A binder for this site has to satisfy two kinds of chemistry at once. The target, an SRPBCC domain-containing protein from Actinomycetes, presents aromatic and aliphatic side chains that favor burial, interspersed with acids and arginines that need water or a polar partner. Every effect reported here comes from a computed assessment of a predicted structure, and neither structures nor outcomes are measured.

Target sequence: MPARTADDIVREIDIDASPETVFEFFVDAEKLTRWLAVEATLDPHPGGACIQVHEGPDRGQGPYHMHGTFVEVDPPTRVVFTWGFTNEEIGVPPGSSVVEVTLLPVGSGTRVRLVHRDLPADAVDGHSRGWTTMLDRLTRAVTAAGT

Starting binder sequence: MSFPPPDPDYSYEEYAERLRELFRLARENRGDGSFSPELLEYFKYLYDGFFEADQANPDLSEDRYSFFQFIVIGYLLSRFR

This is the structural model for those sequences.
Amino acid sequence: MPARTADDIVREIDIDASPETVFEFFVDAEKLTRWLAVEATLDPHPGGACIQVHEGPDRGQGPYHMHGTFVEVDPPTRVVFTWGFTNEEIGVPPGSSVVEVTLLPVGSGTRVRLVHRDLPADAVDGHSRGWTTMLDRLTRAVTAAGT
Amino acid sequence: MSFPPPDPDYSYEEYAERLRELFRLARENRGDGSFSPELLEYFKYLYDGFFEADQANPDLSEDRYSFFQFIVIGYLLSRFR
């Protein structure tokens, strides 16, 4: 298989919720803001907008705009969107990288596999640490919603 | 000049204030040339310590700064090494 570089981010977690429930946290703007972004505008179909607003490390510095496009939206098992920020200081231009999310049923739960590919090398470590943190928050947000 | 080491018991607010100050200093040095090796090392200390504190405090789910903070600070560290 051509293609896999040492710079791809690959993360897997298991969440005690159905793939249908977990999928909603990637495509519903209100649910996305429970774990990933402060604001979101999502049009979840191929070619649709995937816009997220993030805050920076300094209060009053921002907003930072993640401007992406959905590439695949296959409920409940797969969503793919492009990733990048309009803010040049981030070093990851809009459309320059891709987030692939696959949801596999495992018993009554879901294995979430996230792959972030095509990041510039100098953006990999920051995004890698960020995804580790955010996937823990996804687990908590999904689990809280199911109680 | 010596910098305090990261402390995993710092609250998110305490880490946020330290990172905010370092981000301000990084911006000020951007226009005047290179960052000192000591400042870059302190940035790395805070970056690593912030990550460890975030992992140790799973109840920080309402603080979305950690994802974006890692992205921005990691990029700055990579660029100015």
């Amino acid at each position: 298989m051509p293609a896999r570089t040492a710079d791809d981010i690959v993360r897997e977690i298991d969440i005690d919720a159905s793939p249908e429930t977990v999928f909603e946290f990637f495509v519903d703007a209100e649910k996305l803001t429970r774990w990933l972004a402060v604001e979101a505008t999502l049009d979840p179909h191929p070619g649709g907008a995937c816009i997220q607003v993030h805050e920076g490390p300094d209060r009053g510095q921002g907003p930072y705009h993640m401007h992406g496009t959905f590439v695949e939206v296959d409920p409940p098992t797969r969503v793919v969107f492009t990733w990048g920020f309009t803010n040049e200081e981030i070093g990851v231009p809009p459309g320059s990288s891709v987030v692939e999310v696959t949801l596999l049923p495992v018993g009554s739960g879901t294995r979430v596999r996230l792959v972030h590919r095509d990041l510039p090398a100098d953006a990999v470590d920051g995004h890698s640490r960020g995804w580790t943190t955010m996937l823990d928050r996804l687990t908590r947000a999904v689990t809280a919603a199911g109680t | 000049m010596s910098f305090p080491p990261p402390d995993p018991d710092y609250s998110y607010e305490e880490y946020a204030e330290r990172l905010r100050e370092l981000f301000r200093l990084a911006r000020e040095n951007r226009g005047d040339g290179s960052f000192s090796p000591e400042l870059l090392e302190y940035f790395k200390y805070l970056y690593d310590g912030f990550f460890e504190a975030d992992q140790a405090n799973p109840d920080l789910s309402e603080d979305r700064y950690s994802f974006f903070q890692f992205i921005v600070i990691g990029y700055l560290l990579s660029r100015f090494r």

Each round swaps binder residues in the template, meaning the best design so far, and is judged against it.

Round 1 makes the swap F70H, and the variant is predicted to bind worse. Phe70, in the binder's third helix, lies against target Gly126, Arg129 and Gly130. Glycines leave a helix surface open for a flat, nonpolar ring, and the smaller, more polar histidine probably covers it less well. Its actual placement is uncertain.

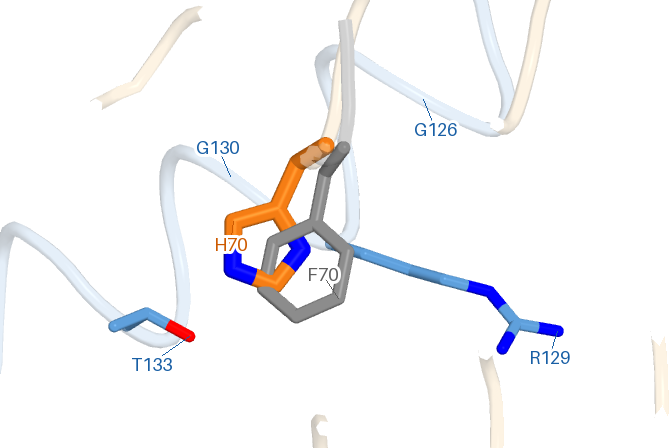
F70H beside target Gly126, Arg129, Gly130 and Thr133, with the old side chain gray, the new one orange and target residues blue. Dashes in these pictures mark polar contacts in a single prediction; only those that persist from model to model count as bonds in the text.

Round 2 combines P58A and D63E, and predicted affinity is lower. In the binder loop before the third helix, the backbones of Pro58 and Asp63 hydrogen-bond to target Arg140 and Arg137, respectively. Side-chain changes could disturb these bonds by reshaping the loop, but no reliable pose emerges to show whether they do.

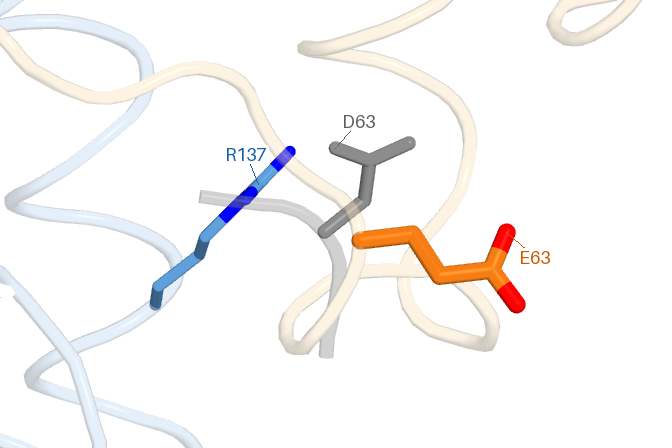
D63E near target Arg137, with the variant overlaid on the template's pose.

In round 3, Y47H, Y65H, I73L and Y75F together are predicted to destabilize the complex. Binder Tyr47 hydrogen-bonds to target Asp125 and rests on Arg129, while binder Tyr65 hydrogen-bonds to target Glu55. Binder Tyr75 covers target Glu89, Ile90, Gly91 and Asp122, and Ile73 has no lasting partner. Histidine may fall short of the acids that tyrosine reaches, though the new contacts are unresolved and no swap is isolated.

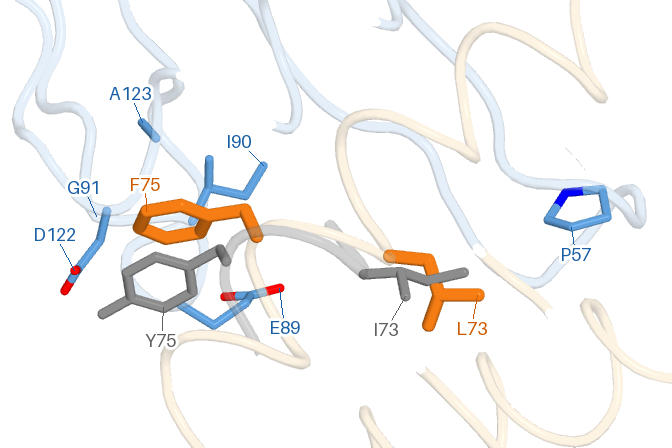
Y75F and I73L with target Pro57, Glu89, Ile90, Gly91, Asp122 and Ala123.

With R20M, Y47M, D48N and F68W, the round 4 variant is predicted to bind more weakly. The swaps remove the charges behind two salt bridges, binder Arg20 to target Asp58 and binder Asp48 to target Arg129, along with Tyr47's hydroxyl. Tryptophan also adds bulk where binder Phe68 sits among target His54, Tyr64, Phe85 and Ile90. Any of these could hurt, and the model cannot settle on a pose.

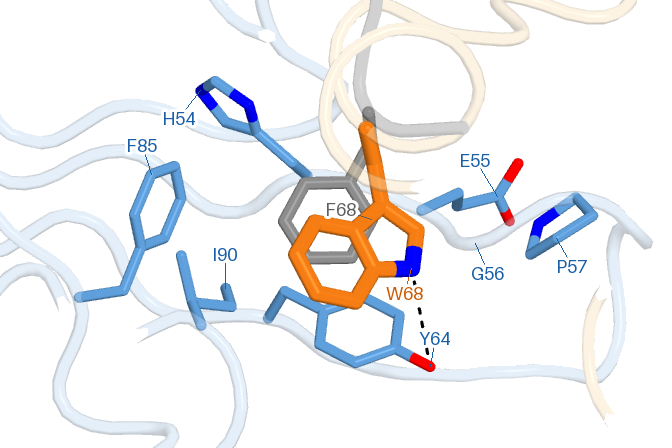
F68W amid target His54, Glu55, Gly56, Pro57, Tyr64, Phe85 and Ile90.

Round 5 pairs Y12F with Y75E and is predicted to bind worse. Tyr12, in the binder's first helix, only grazes target Arg137. At binder position 75, glutamate would bring negative charge close to target Glu89 and Asp122. Repulsion is a reasonable suspicion, although the swaps come together and the docking is uncertain.

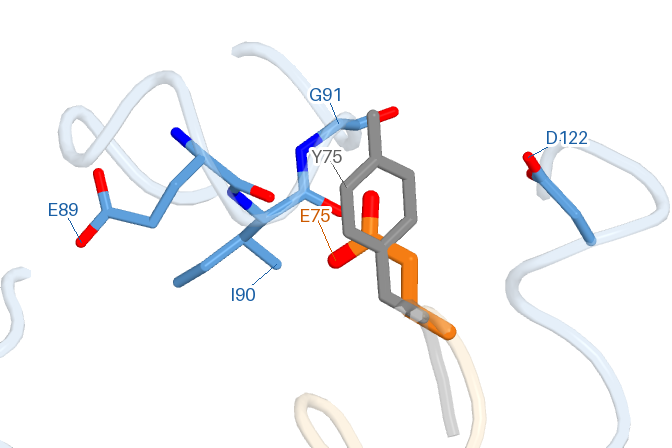
Y75E facing target Glu89, Ile90, Gly91 and Asp122.

Q55Y, in round 6, lowers predicted affinity. Gln55 in the binder's second helix hydrogen-bonds to target Thr133. A rigid tyrosine ring may fit poorly where a flexible amide lies against the target helix, but there is no dependable geometry to confirm this.

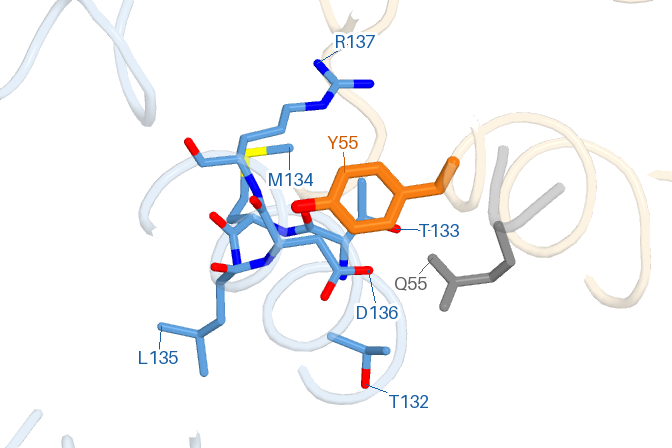
Q55Y along target residues Thr132 to Arg137, superimposed on the template's pose.

Round 7 tries S66I, which is predicted to stabilize the complex. Ser66, in the binder's third helix, hydrogen-bonds to target Arg137, whereas isoleucine just brushes Thr133 and Arg137. Binder Asp63 also loses its backbone bond to Arg137, and Phe70 its contact with target Gly126. These contacts do not explain the gain; perhaps a nonpolar side chain steadies the binder helix. S66I enters the template.

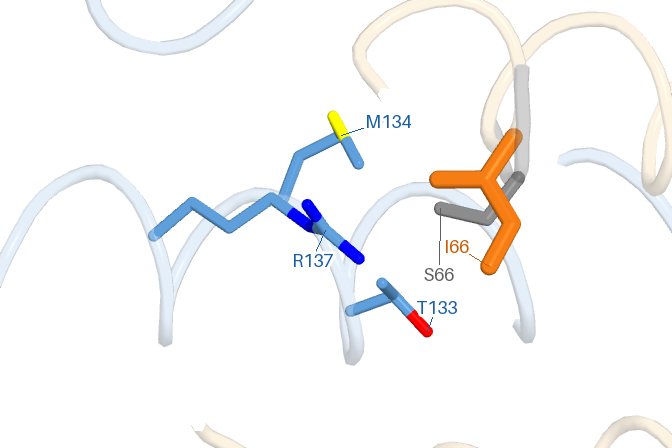
S66I next to target Thr133, Met134 and Arg137.

Round 8 brings L60K and F68Y, and the design is predicted to bind far worse. Lysine puts a positive charge where the binder loop's Leu60 skims target Arg137. Tyrosine adds a hydroxyl to binder Phe68's ring, which could be hard to accommodate beside target Phe85 and Ile90. The variant has no trustworthy placement, and either swap could be responsible.

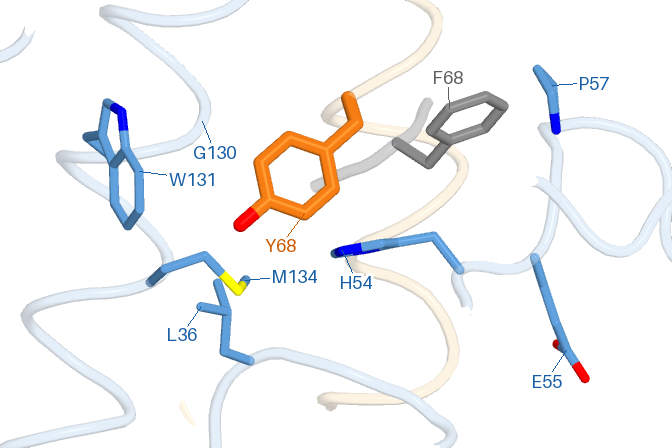
F68Y overlaid on the template's pose, with target Leu36, His54, Glu55, Pro57, Gly130, Trp131 and Met134.

Round 9 applies R27Q, P58V, R64A and Y75F, and predicted affinity falls sharply. Binder Arg27 leans on target Gln61, the backbone of binder Pro58 bonds to target Arg140, and binder Arg64 hydrogen-bonds to the target backbone at Thr33 and Ala37. Binder Tyr75 loses its hydroxyl near the target's acids. With so many regions altered and the pose unresolved, the loss cannot be assigned.

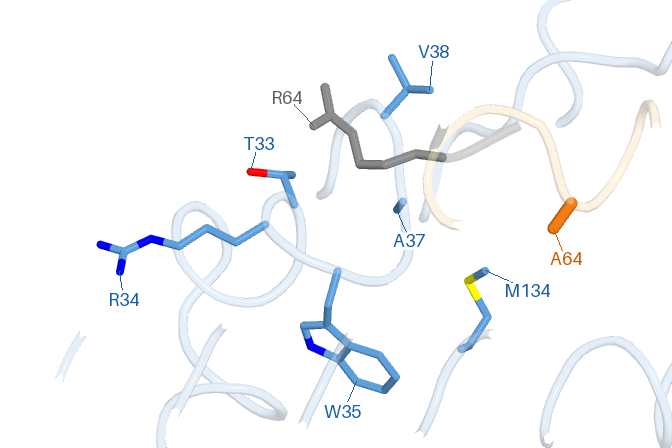
R64A near target Thr33, Arg34, Trp35, Ala37, Val38 and Met134, superimposed on the template's pose.

In round 10, L60Q and I66L leave predicted affinity about the same. Binder Gln60 gives up a marginal contact with target Arg137, while Leu66 settles more fully on target Thr133. Elsewhere, binder Gln55 loses its bond to Thr133, and binder Arg20 nears the like charge of target Arg59. Small gains and losses may cancel. The template stays.

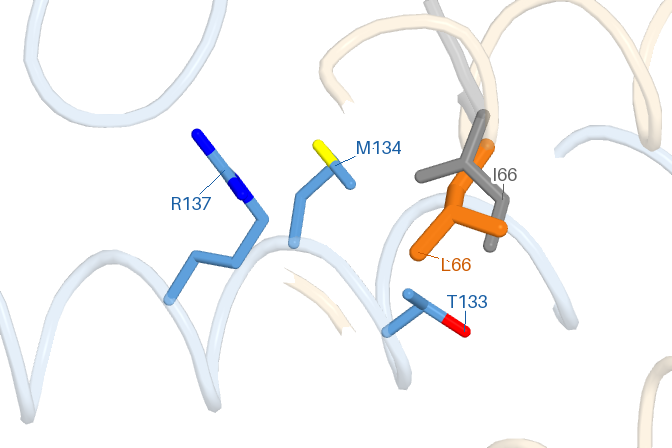
I66L beside target Thr133, Met134 and Arg137.

Round 11, with R27Y, Q55H, Y65M and I71Y, is predicted to bind much more weakly. In the template, binder residues 27, 55 and 65 meet target Gln61, Thr133 and Glu55, respectively, and binder Ile71 fits against target Phe85 and His127. Tyrosine could crowd that last spot, but an uncertain pose and simultaneous swaps leave the cause open.

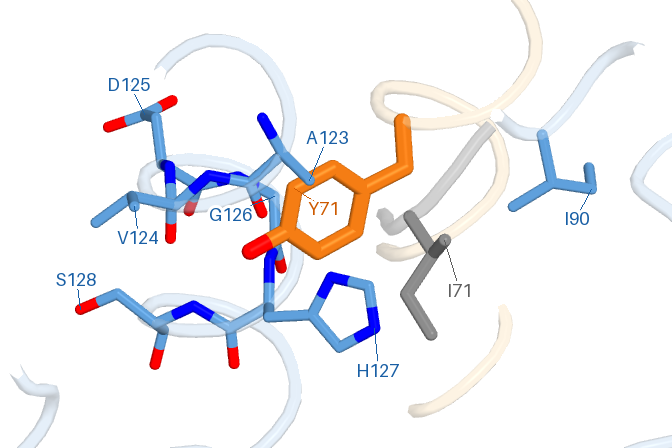
I71Y with target Ile90 and Ala123 to Ser128, overlaid on the template's pose.

Round 12 makes the swap F51L, which is predicted to destabilize the complex severely. Phe51, in the binder's second helix, rests on target Arg129 and Thr132. Leucine remains hydrophobic but lacks the broad aromatic face that can lie along an arginine. The new arrangement is undetermined, yet this lone swap suggests that the ring's size or shape matters.

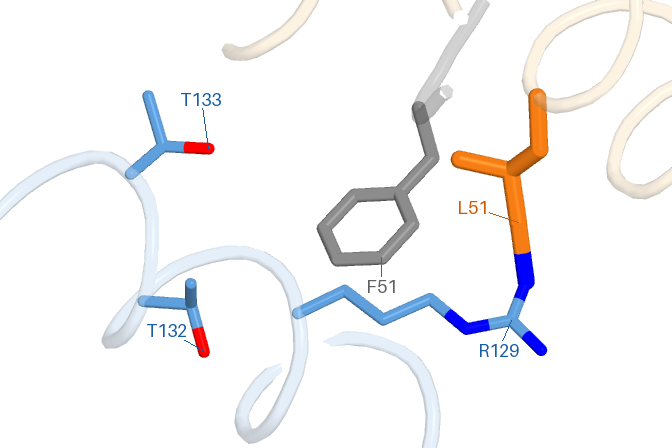
F51L against target Arg129, Thr132 and Thr133.

Round 13 joins F23Y and F68M, and the variant is predicted to bind far more tightly. Binder Tyr23 keeps phenylalanine's contact with target Pro57, and Met68 retains the same target neighbors: His54, Glu55, Gly56, Tyr64, Phe85 and Ile90. Binder Arg24 gains a salt bridge to target Asp58, and Val72 reaches target Ile90. Meanwhile, binder Asp54 loses a salt bridge to target Arg137, and Gln55 its bond to Thr133.

Flexible methionine may fit its pocket better than a ring, consistent with the losses in variants carrying tryptophan or tyrosine there. Neither swap is tested alone, however, and both are carried forward.

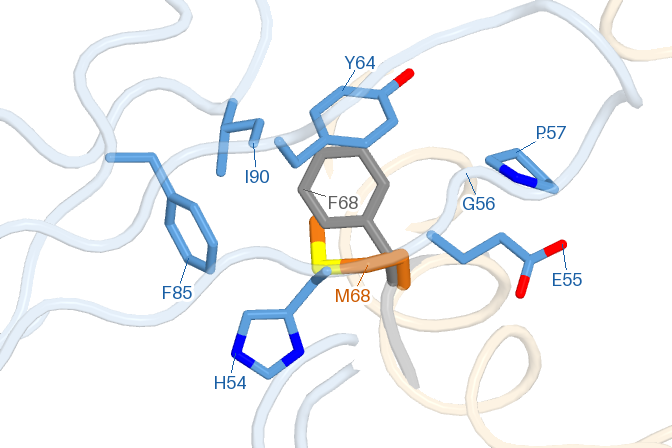
F68M among target His54, Glu55, Gly56, Pro57, Tyr64, Phe85 and Ile90.

Round 14 introduces R64A, Y65E, Q69L and V72A, and predicted affinity is higher. Binder Glu65 keeps tyrosine's packing on target Glu55 and Gly56 and adds a salt bridge to Arg59, which may outweigh repulsion from Glu55. Binder Ala64 gives up arginine's bonds to the target backbone. Binder Leu69 touches target Pro57 more lightly than glutamine does, and Ala72 keeps Pro57 but releases target Tyr64 and Ile90. The salt bridge to target Asp58 passes from binder Arg24 to Arg27.

All four swaps join the template and share the credit. R64A also appears in round 9, so a losing combination can contain a tolerable swap.

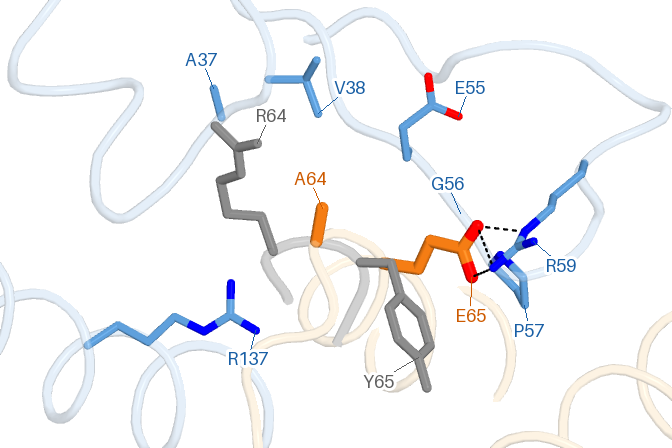
Y65E and R64A with target Ala37, Val38, Glu55, Gly56, Pro57, Arg59 and Arg137.

Round 15 tests S61A, and the variant is predicted to bind about equally well. This binder loop residue hydrogen-bonds to target Arg137 through its backbone both before and after, so the serine hydroxyl appears dispensable. The template is unchanged.

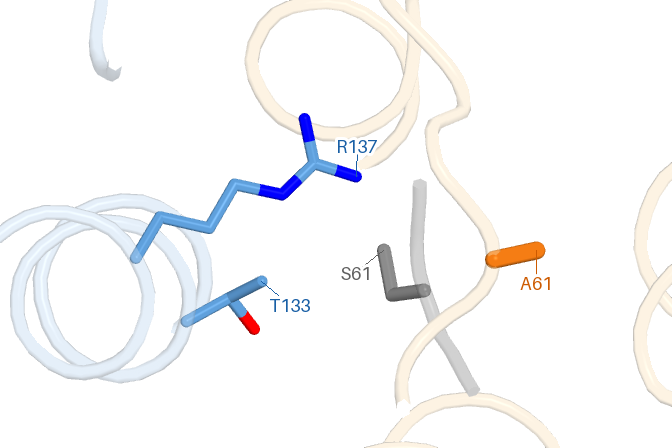
S61A near target Thr133 and Arg137.

Y75R and L76F, in round 16, make little difference to predicted affinity. Binder Arg75 still packs on target Ile90 and Asp122, adding a salt bridge to Asp122 and a hydrogen bond to Glu89's backbone. Position 76 has no persistent target contact with either side chain. Binder Arg20 and Ala72 lose touch with target Pro57, and Tyr23 with Asp58, perhaps offsetting the new bonds. Neither swap is kept.

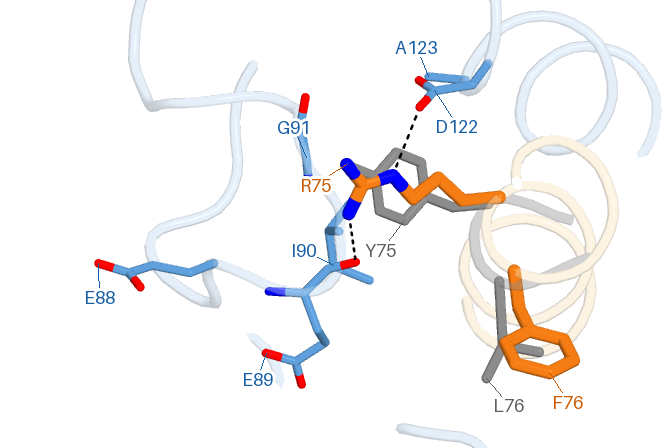
Y75R and L76F beside target Glu88, Glu89, Ile90, Gly91, Asp122 and Ala123.

The best design overall comes from round 14 and carries F23Y, R64A, Y65E, I66 in place of serine, F68M, Q69L and V72A. Its interface is modelled with confidence, and it is predicted to bind far better than the start.

Final binder sequence: MSFPPPDPDYSYEEYAERLRELYRLARENRGDGSFSPELLEYFKYLYDGFFEADQANPDLSEDAEIFMLFIAIGYLLSRFR

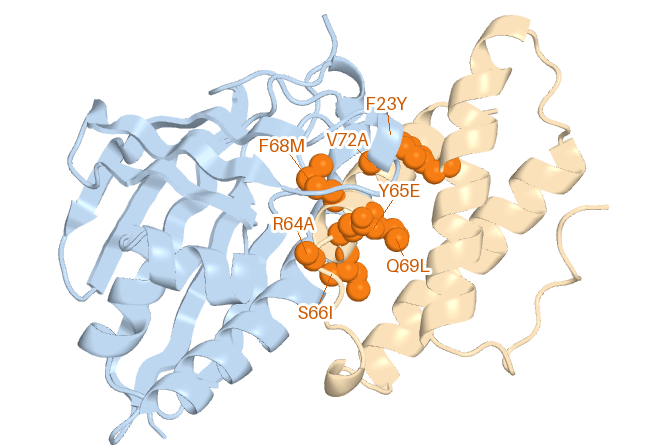
The final complex, with the target pale blue, the binder pale orange and side chains that differ from the start as orange spheres.

The predictions favor a nonpolar core on the binder's third helix. Phe67, never varied, lies among target Leu36, Trp83, Trp131 and Met134, with flexible Met68 against target Tyr64, Phe85 and Ile90, and Ile71 on target His127. Single swaps support phenylalanine at binder positions 51 and 70, both against target Arg129, and an aliphatic residue over serine at 66.

Around that core, the favored design matches charges: binder Arg27 with target Asp58, binder Asp48 with target Arg129, and binder Glu65 with target Arg59. The binder loop offers its backbone to target Arg137 and Arg140, and position 75 accepts tyrosine or arginine beside the target's acids. The predictions argue against leucine at binder position 51, tyrosine at 55 and histidine at 70. More tentatively, since these swaps come only in combinations, they discourage larger rings at 68 and 71, lysine at 60 and an acid at 75.